Nanobody against the silencing factor RsfS: mutants and what changed at the interface

The first thing to notice on this site is an exposed tryptophan on a strand, with greasy neighbours on one side and charged ones on the other. The target is ribosomal silencing factor RsfS from Clostridia, and the binder is a nanobody (VHH). RsfS binds the large ribosomal subunit and keeps it from joining the small one. Structures and outcomes here are both computed: a model's judgement of the interface, not an assay, labels each mutant, so real binding is unknown.

Target, RsfS: MESRELVEKIVSILEEKKAKDLNIIDIREISILADYFVICSGTSTTHIKTLADEVEEKMLEAGIELLHKEGYNSARWILLDYGEVVVHIFHEEDRQFYNLERLWADGVMKHRQ
Starting nanobody: EVQLVESGGGLVQAGGSLRLSCAASGSISGAMVVGWYRQAPGKQRVVVASIFSNGLLLYSNSVKGRFTISRDNAKNTVYLQMNSLKPEDTAVYYCWLERDPGEEYWGQGTQVTVSS

Modelled complex:
Amino acid sequence: MESRELVEKIVSILEEKKAKDLNIIDIREISILADYFVICSGTSTTHIKTLADEVEEKMLEAGIELLHKEGYNSARWILLDYGEVVVHIFHEEDRQFYNLERLWADGVMKHRQ
Amino acid sequence: EVQLVESGGGLVQAGGSLRLSCAASGSISGAMVVGWYRQAPGKQRVVVASIFSNGLLLYSNSVKGRFTISRDNAKNTVYLQMNSLKPEDTAVYYCWLERDPGEEYWGQGTQVTVSS
């Protein structure tokens, strides 16, 4: 499955479950292995875990296995690794302080899709 | 709670190489991201390279292909191999680690100076 098709599937799942501030970042110029970050927020720890669970469940139903999960228990920043696409789910209170674009300083390639 | 200590900086001629090390007082295998920033004279601190918890490597465009970030979890150490150094790479290099949002740890910095 093409990485863009993975992004579209993941985005559809997140939108259905009311993810906030959903953004797609093209990282192909700064990454060796991954093509995209998909970033969103949830309003509570329950909502964030639901977003992560739904992505994992629906992707598995489509035959696509999760490679790595991090941060699930605290549910402040959950990372879901699908290879070419990496999903980041933040608590909305933390999103404003730790935007991934800010981690990669101004002047690094900025691609908005 | 986590202390980071950089080493390996110094003076080097353009085209040369340096290897930076960052020793952590605690485990780095549970960090969401570890990496290196640099601050050139009169400039803001900017990210150079990072490793996410899943092993994903990111490089700023200015260093991609010349620098290699790596880690040794058994030694709680992060490395930055810097090849083909340019005068523009002159900066203080900082090791950095984040576990959760707002839980950042920084080293004291190590000076890298690249002479033409």

Numbering is sequential along each chain. The tryptophan is the target's W77. Around it lie F37, L79 and H88, with E70 and D81 as acidic neighbours; I30 and W104 sit further along. In the starting model, the binder's CDR2 covered much of this: F52 on F37, L79, H88 and L100; L56 on A34 and F37; L58 on I30, S31, F37 and W104. From CDR3, E98 and P101 touched W77. That was the first template.

1. The first mutant carried F to M at position 52 and L to R at position 56, both in CDR2. It was predicted to bind much more weakly, and the template stayed. F52 and L56 had shared the target's F37, but the mutant gave no reliable placement, so its new contacts can't be read. Putting a charged arginine where leucine met A34 and F37 probably hurt, though the two mutations weren't separated.

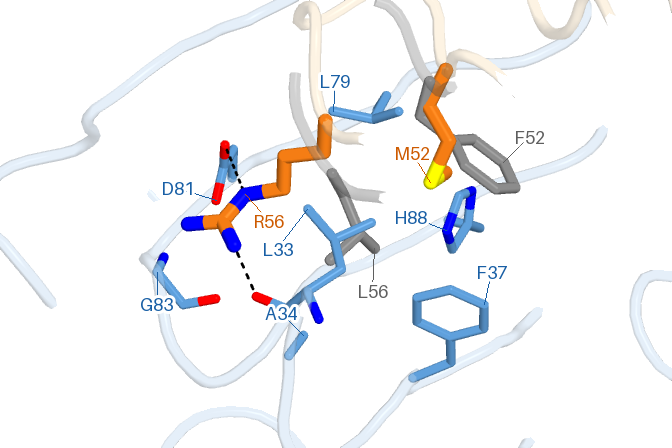
Close-up of F52M and L56R, with old side chains gray, new ones orange, and target residues including A34, F37, L79 and H88 blue. These views use one predicted model apiece and draw its polar contacts as dashes; a bond that most other predictions lack is treated as absent in the text.

2. Next came S to N at position 53, N to K at position 54 (both CDR2) and E to M at position 98 (CDR3). A large predicted loss followed, and the template was kept. S53 had packed against the target's E70, N54 had hydrogen-bonded to D81, and E98 had touched W77. Lysine might have been expected to suit D81, but the model found no dependable pose, so the contacts don't explain the failure.

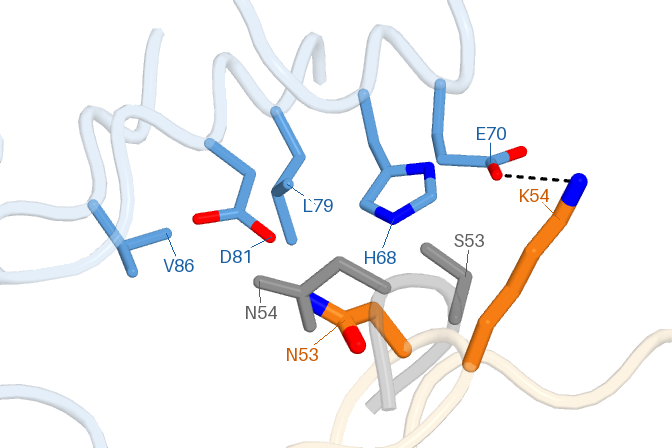
Close-up of S53N and N54K, with the target's H68, E70, L79, D81 and V86.

3. This mutant had S to G at position 53 and L to I at position 58, again in CDR2. It was expected to hurt binding badly, so it was dropped. L58 had been packed among the target's I30, S31, F37 and W104, while S53 sat on E70. With no trustworthy pose, neither mutation can be singled out; isoleucine is as greasy as leucine, so lost greasiness is not the answer.

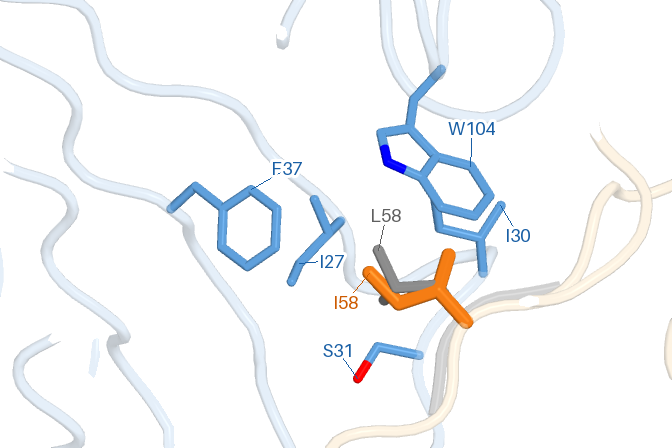
Close-up of L58I, with the target's I27, I30, S31, F37 and W104.

4. Two CDR3 mutations came together: G to T at position 102 and E to D at position 103. Predicted binding was improved, and this mutant became the template. Neither original residue had a steady target contact. T102 only brushed R76 and D94, and D103 still reached nothing. Elsewhere, F52 now packed on W77 as well. That extra aromatic contact may have contributed, but its link to either mutation is unclear.

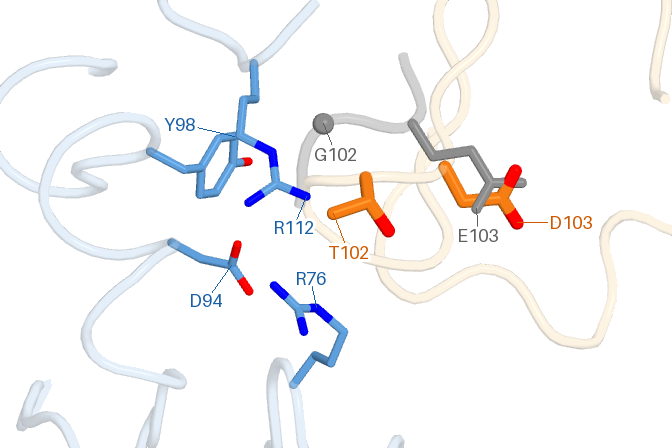
Close-up of G102T and E103D, with the target's R76, D94, Y98 and R112.

5. With T102 and D103 in place, the next mutant added G to S at position 30 (CDR1) and N to D at position 54. It was predicted to be harmful, and the template didn't change. S30 grazed E70 just as G30 had. D54 kept N54's packing on H68, L79 and D81, but swapped a hydrogen bond to D81 for a like charge beside it. That repulsion is a plausible cost, not a proven one.

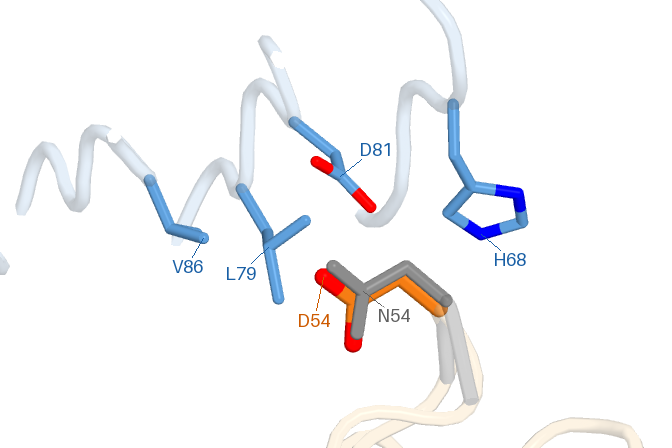
Close-up of N54D, with the target's H68, L79, D81 and V86.

6. Here Y became D at position 59, at the end of CDR2, and E became N at position 104 in CDR3. Predicted binding was reduced, so the template held. The backbone-to-backbone hydrogen bond with the target's I30 survived, but the tyrosine's packing on I32 was gone. N104, like E104, had no steady contact. Losing the aromatic ring beside I32 probably mattered; N54 and K64 also lost some packing.

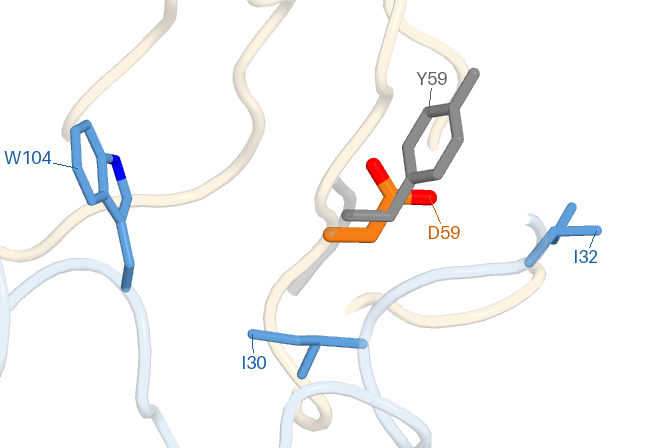
Close-up of Y59D, with the target's I30, I32 and W104.

7. The mutations were L to D at position 56 and T to V at position 102. This mutant was predicted to bind more weakly and was not carried forward. D56 gained hydrogen bonds to S31 and to the backbone of I32 and L33, yet gave up leucine's packing on A34 and F37. The likely lesson is that new polar contacts didn't repay the lost greasy ones. V102 brushed R76 and D94 much as T102 had.

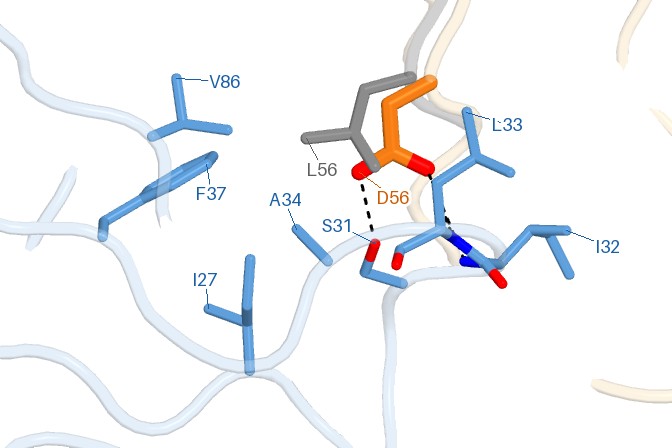
Close-up of L56D, with target residues including S31, I32, L33, A34 and F37.

8. In CDR2, L was changed to A at position 58 and Y to T at position 59. The predicted loss was large, and the template remained. A58 kept only W104 out of the four residues L58 had packed on, while T59 lost the backbone bond to I30 and merely grazed the target. The binder also shifted. Both side chains shrank, which plausibly left this end of CDR2 poorly anchored.

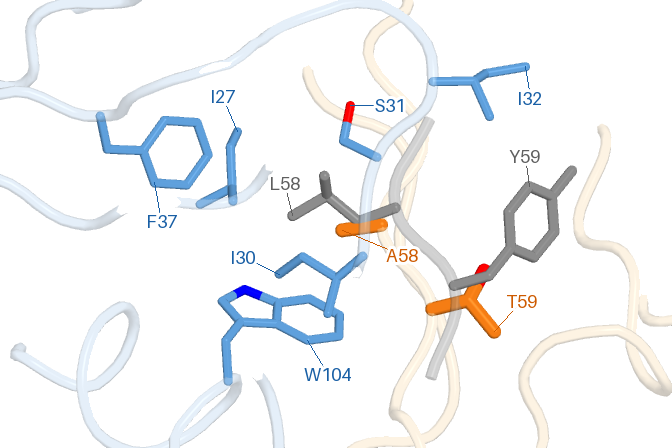
Close-up of L58A and Y59T, with the target's I27, I30, S31, I32, F37 and W104.

9. S was replaced by A at position 53 and W by N at position 96 in CDR3. The pair was predicted to be helpful and became the new template. A53 still packed on E70, so the serine's hydroxyl seems dispensable. W96 had only skimmed the target's Y98, and N96 made no steady contact. S50 now packed on W104 and K64 on I30, but which mutation helped can't be said.

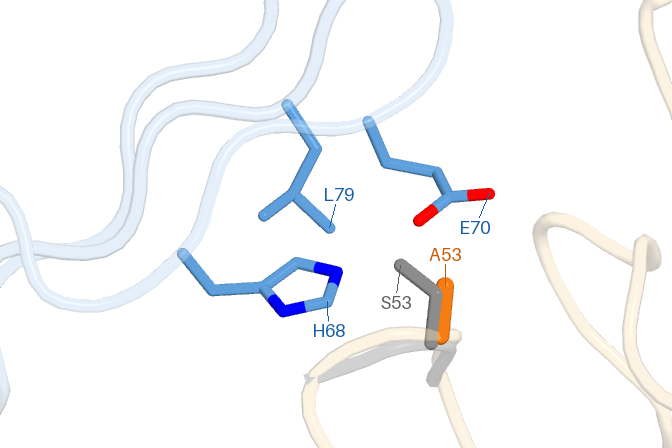
Close-up of S53A, with the target's H68, E70 and L79.

10. On that template, F was changed to N at position 52 and Y to L at position 59. The mutant was expected to hurt binding severely and was rejected. F52 had been covering F37, W77, L79 and H88. Small, polar asparagine is a poor match for that mostly greasy surface, a likely reason for the loss. No firm pose emerged, so L59's part is unknown.

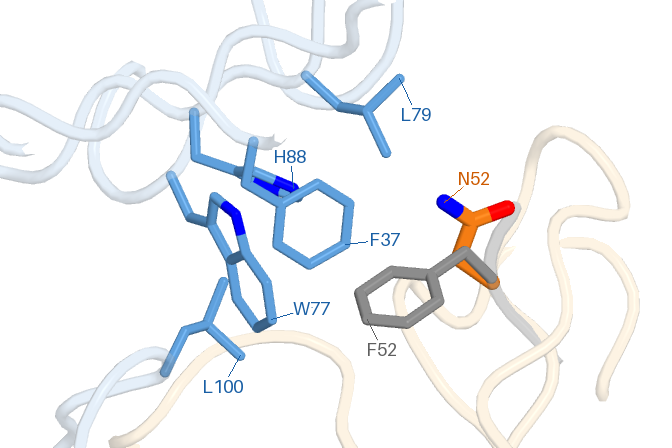
Close-up of F52N, laid onto the earlier design's pose, with the target's F37, W77, L79, H88 and L100.

11. Three mutations were combined: A to P at position 53, L to E at position 56, and D to L at position 100 in CDR3. Predicted binding fell sharply, leaving the template in place. A53 had packed on E70, L56 on A34 and F37, and D100 on R76. Glutamate's charge probably suited L56's greasy pocket badly, but the pose was unreliable and the blame can't be divided.

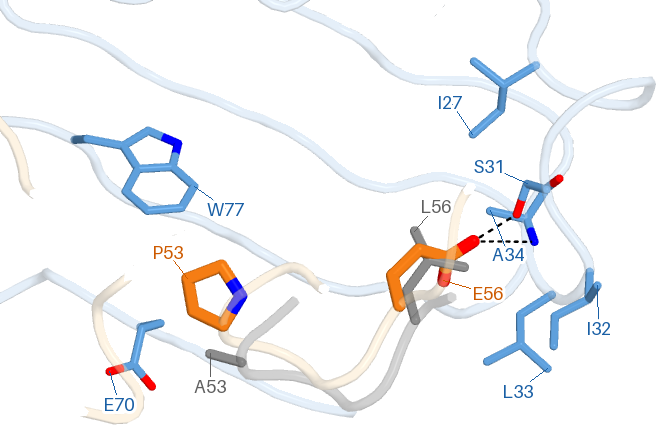
Close-up of A53P and L56E, with target residues including I32, A34, E70 and W77.

12. F went to I at position 52 and Y to S at position 59. This was predicted to be very harmful, and the template stood. I52 only grazed F37, L79 and H88 and no longer reached W77, probably because it is smaller than phenylalanine and lacks its ring. S59 kept the backbone bond to I30. K64 lost its hydrogen bond to the backbone of S31, so the damage spread past the mutated positions.

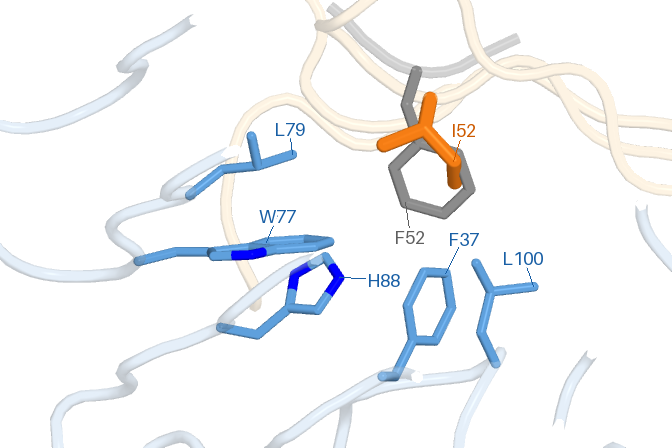
Close-up of F52I, with the target's F37, W77, L79, H88 and L100.

13. The mutant carried S to V at position 50 and Y to D at position 59. A large loss was predicted, so the template was unchanged. V50 dropped S50's contact with W104, and D59 barely met I30, without the backbone bond. F52 came off W77, and K64 came off E29 and I30. The anchoring around I30 appears to have loosened, though neither mutation was isolated.

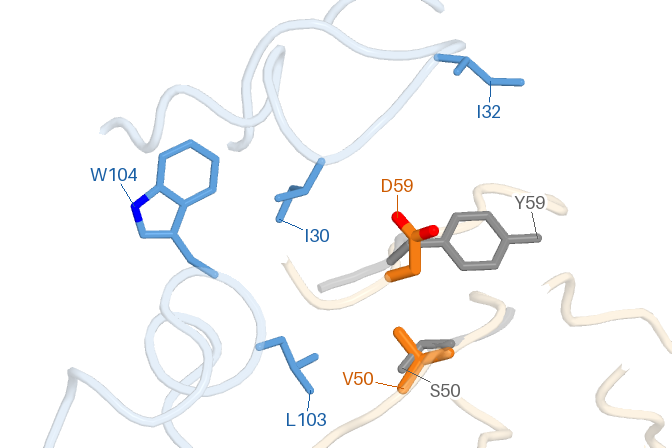
Close-up of S50V and Y59D, with the target's I30, I32, L103 and W104.

14. L was swapped for I at position 56 and P for M at position 101 in CDR3. Predicted binding was reduced, and the mutant was set aside. M101 kept P101's contacts with W77, F90, D94 and Y98 and added R76. I56 held A34 but lost F37, so shape, not greasiness, may be the issue there. S50 and D100 also lost their contacts with W104 and R76.

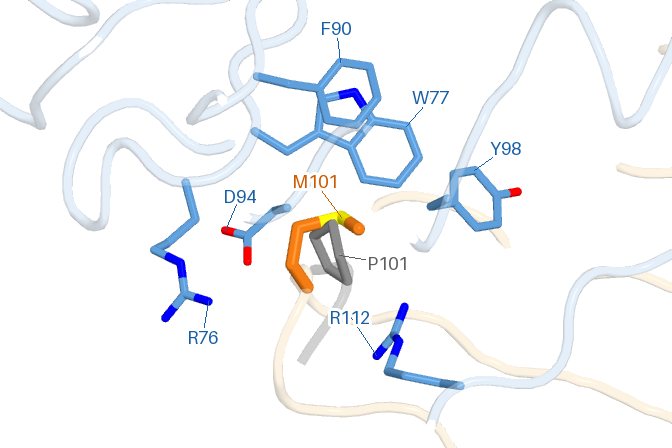
Close-up of P101M, with the target's R76, W77, F90, D94, Y98 and R112.

15. Both mutations were in CDR2: S to A at position 50 and L to W at position 58. The mutant was predicted to bind far more weakly, and the template was retained. The binder landed elsewhere on the target, with W58 against K17, T50 and D53 and hydrogen-bonded to E54. Tryptophan was probably too bulky for the place leucine had filled between I30, F37 and W104.

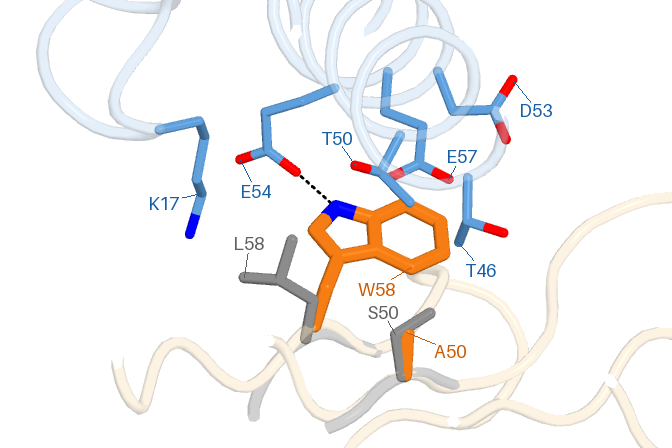
Close-up of S50A and L58W, with the old binder laid onto the new pose and the target's K17, T46, T50, D53, E54 and E57.

16. The mutations were N to D at position 54, E to R at position 98 and R to K at position 99. Together they gave a predicted gain, and the mutant replaced the template. D54 again sat beside D81 with a like charge, so any cost there was outweighed or small. R98 kept E98's packing on W77 and Y98, while K99 touched nothing steadily. V33 gained Y98, F52 gained L100, and T102 gained a hydrogen bond to R76. The credit can't be split.

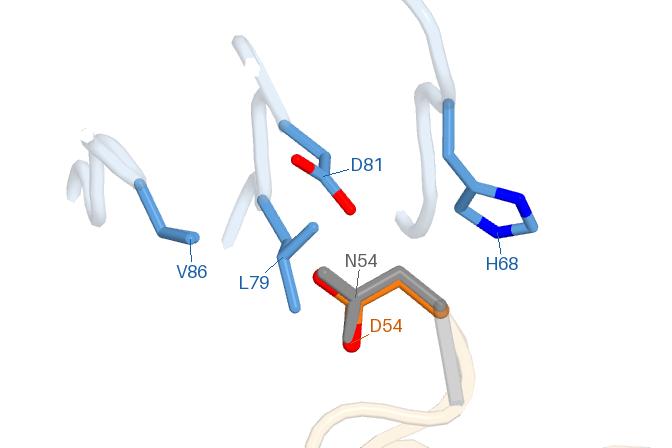
Close-up of N54D, with the target's H68, L79, D81 and V86.

That last mutant is the overall best, and its predicted binding is far better than the starting nanobody's. It differs by S53A, N54D, W96N, E98R, R99K, G102T and E103D.

Final nanobody: EVQLVESGGGLVQAGGSLRLSCAASGSISGAMVVGWYRQAPGKQRVVVASIFADGLLLYSNSVKGRFTISRDNAKNTVYLQMNSLKPEDTAVYYCNLRKDPTDEYWGQGTQVTVSS

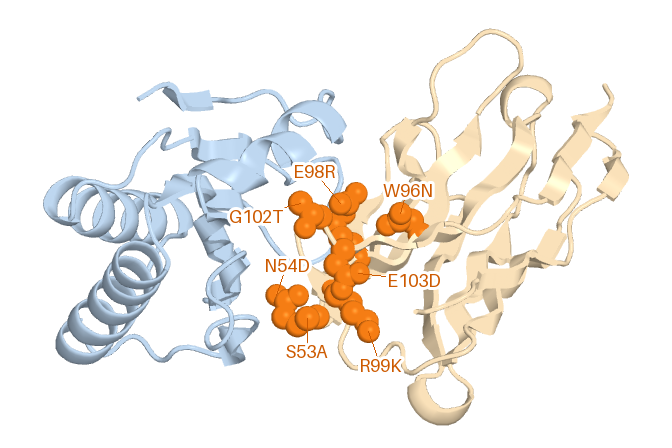
The whole final complex, with the target pale blue, the binder pale orange, and side chains that differ from the start as orange spheres.

What the predictions favor for this target is a greasy CDR2 held closely against its strands. Keep phenylalanine at position 52, over F37, W77, L79, H88 and L100: M, N and I all came with large losses, though always alongside another mutation. Keep leucine at 56, on A34 and F37; R, D, E and I each appeared in a losing mutant. Keep leucine at 58 as well, since I, A and W fared no better.

At 59, tyrosine is the safer choice beside I30, as every mutant with D, T, L or S there lost. At 53, small alanine sat well on E70, while N, G and P appeared only in failures. Position 54 is unsettled: aspartate next to D81 lost in one combination and won in another. In CDR3, R98 on W77 and Y98 and T102 near R76 belong to the best design, but neither was proven alone. Avoid charge in the pocket at 56, and avoid shrinking 52 or 58.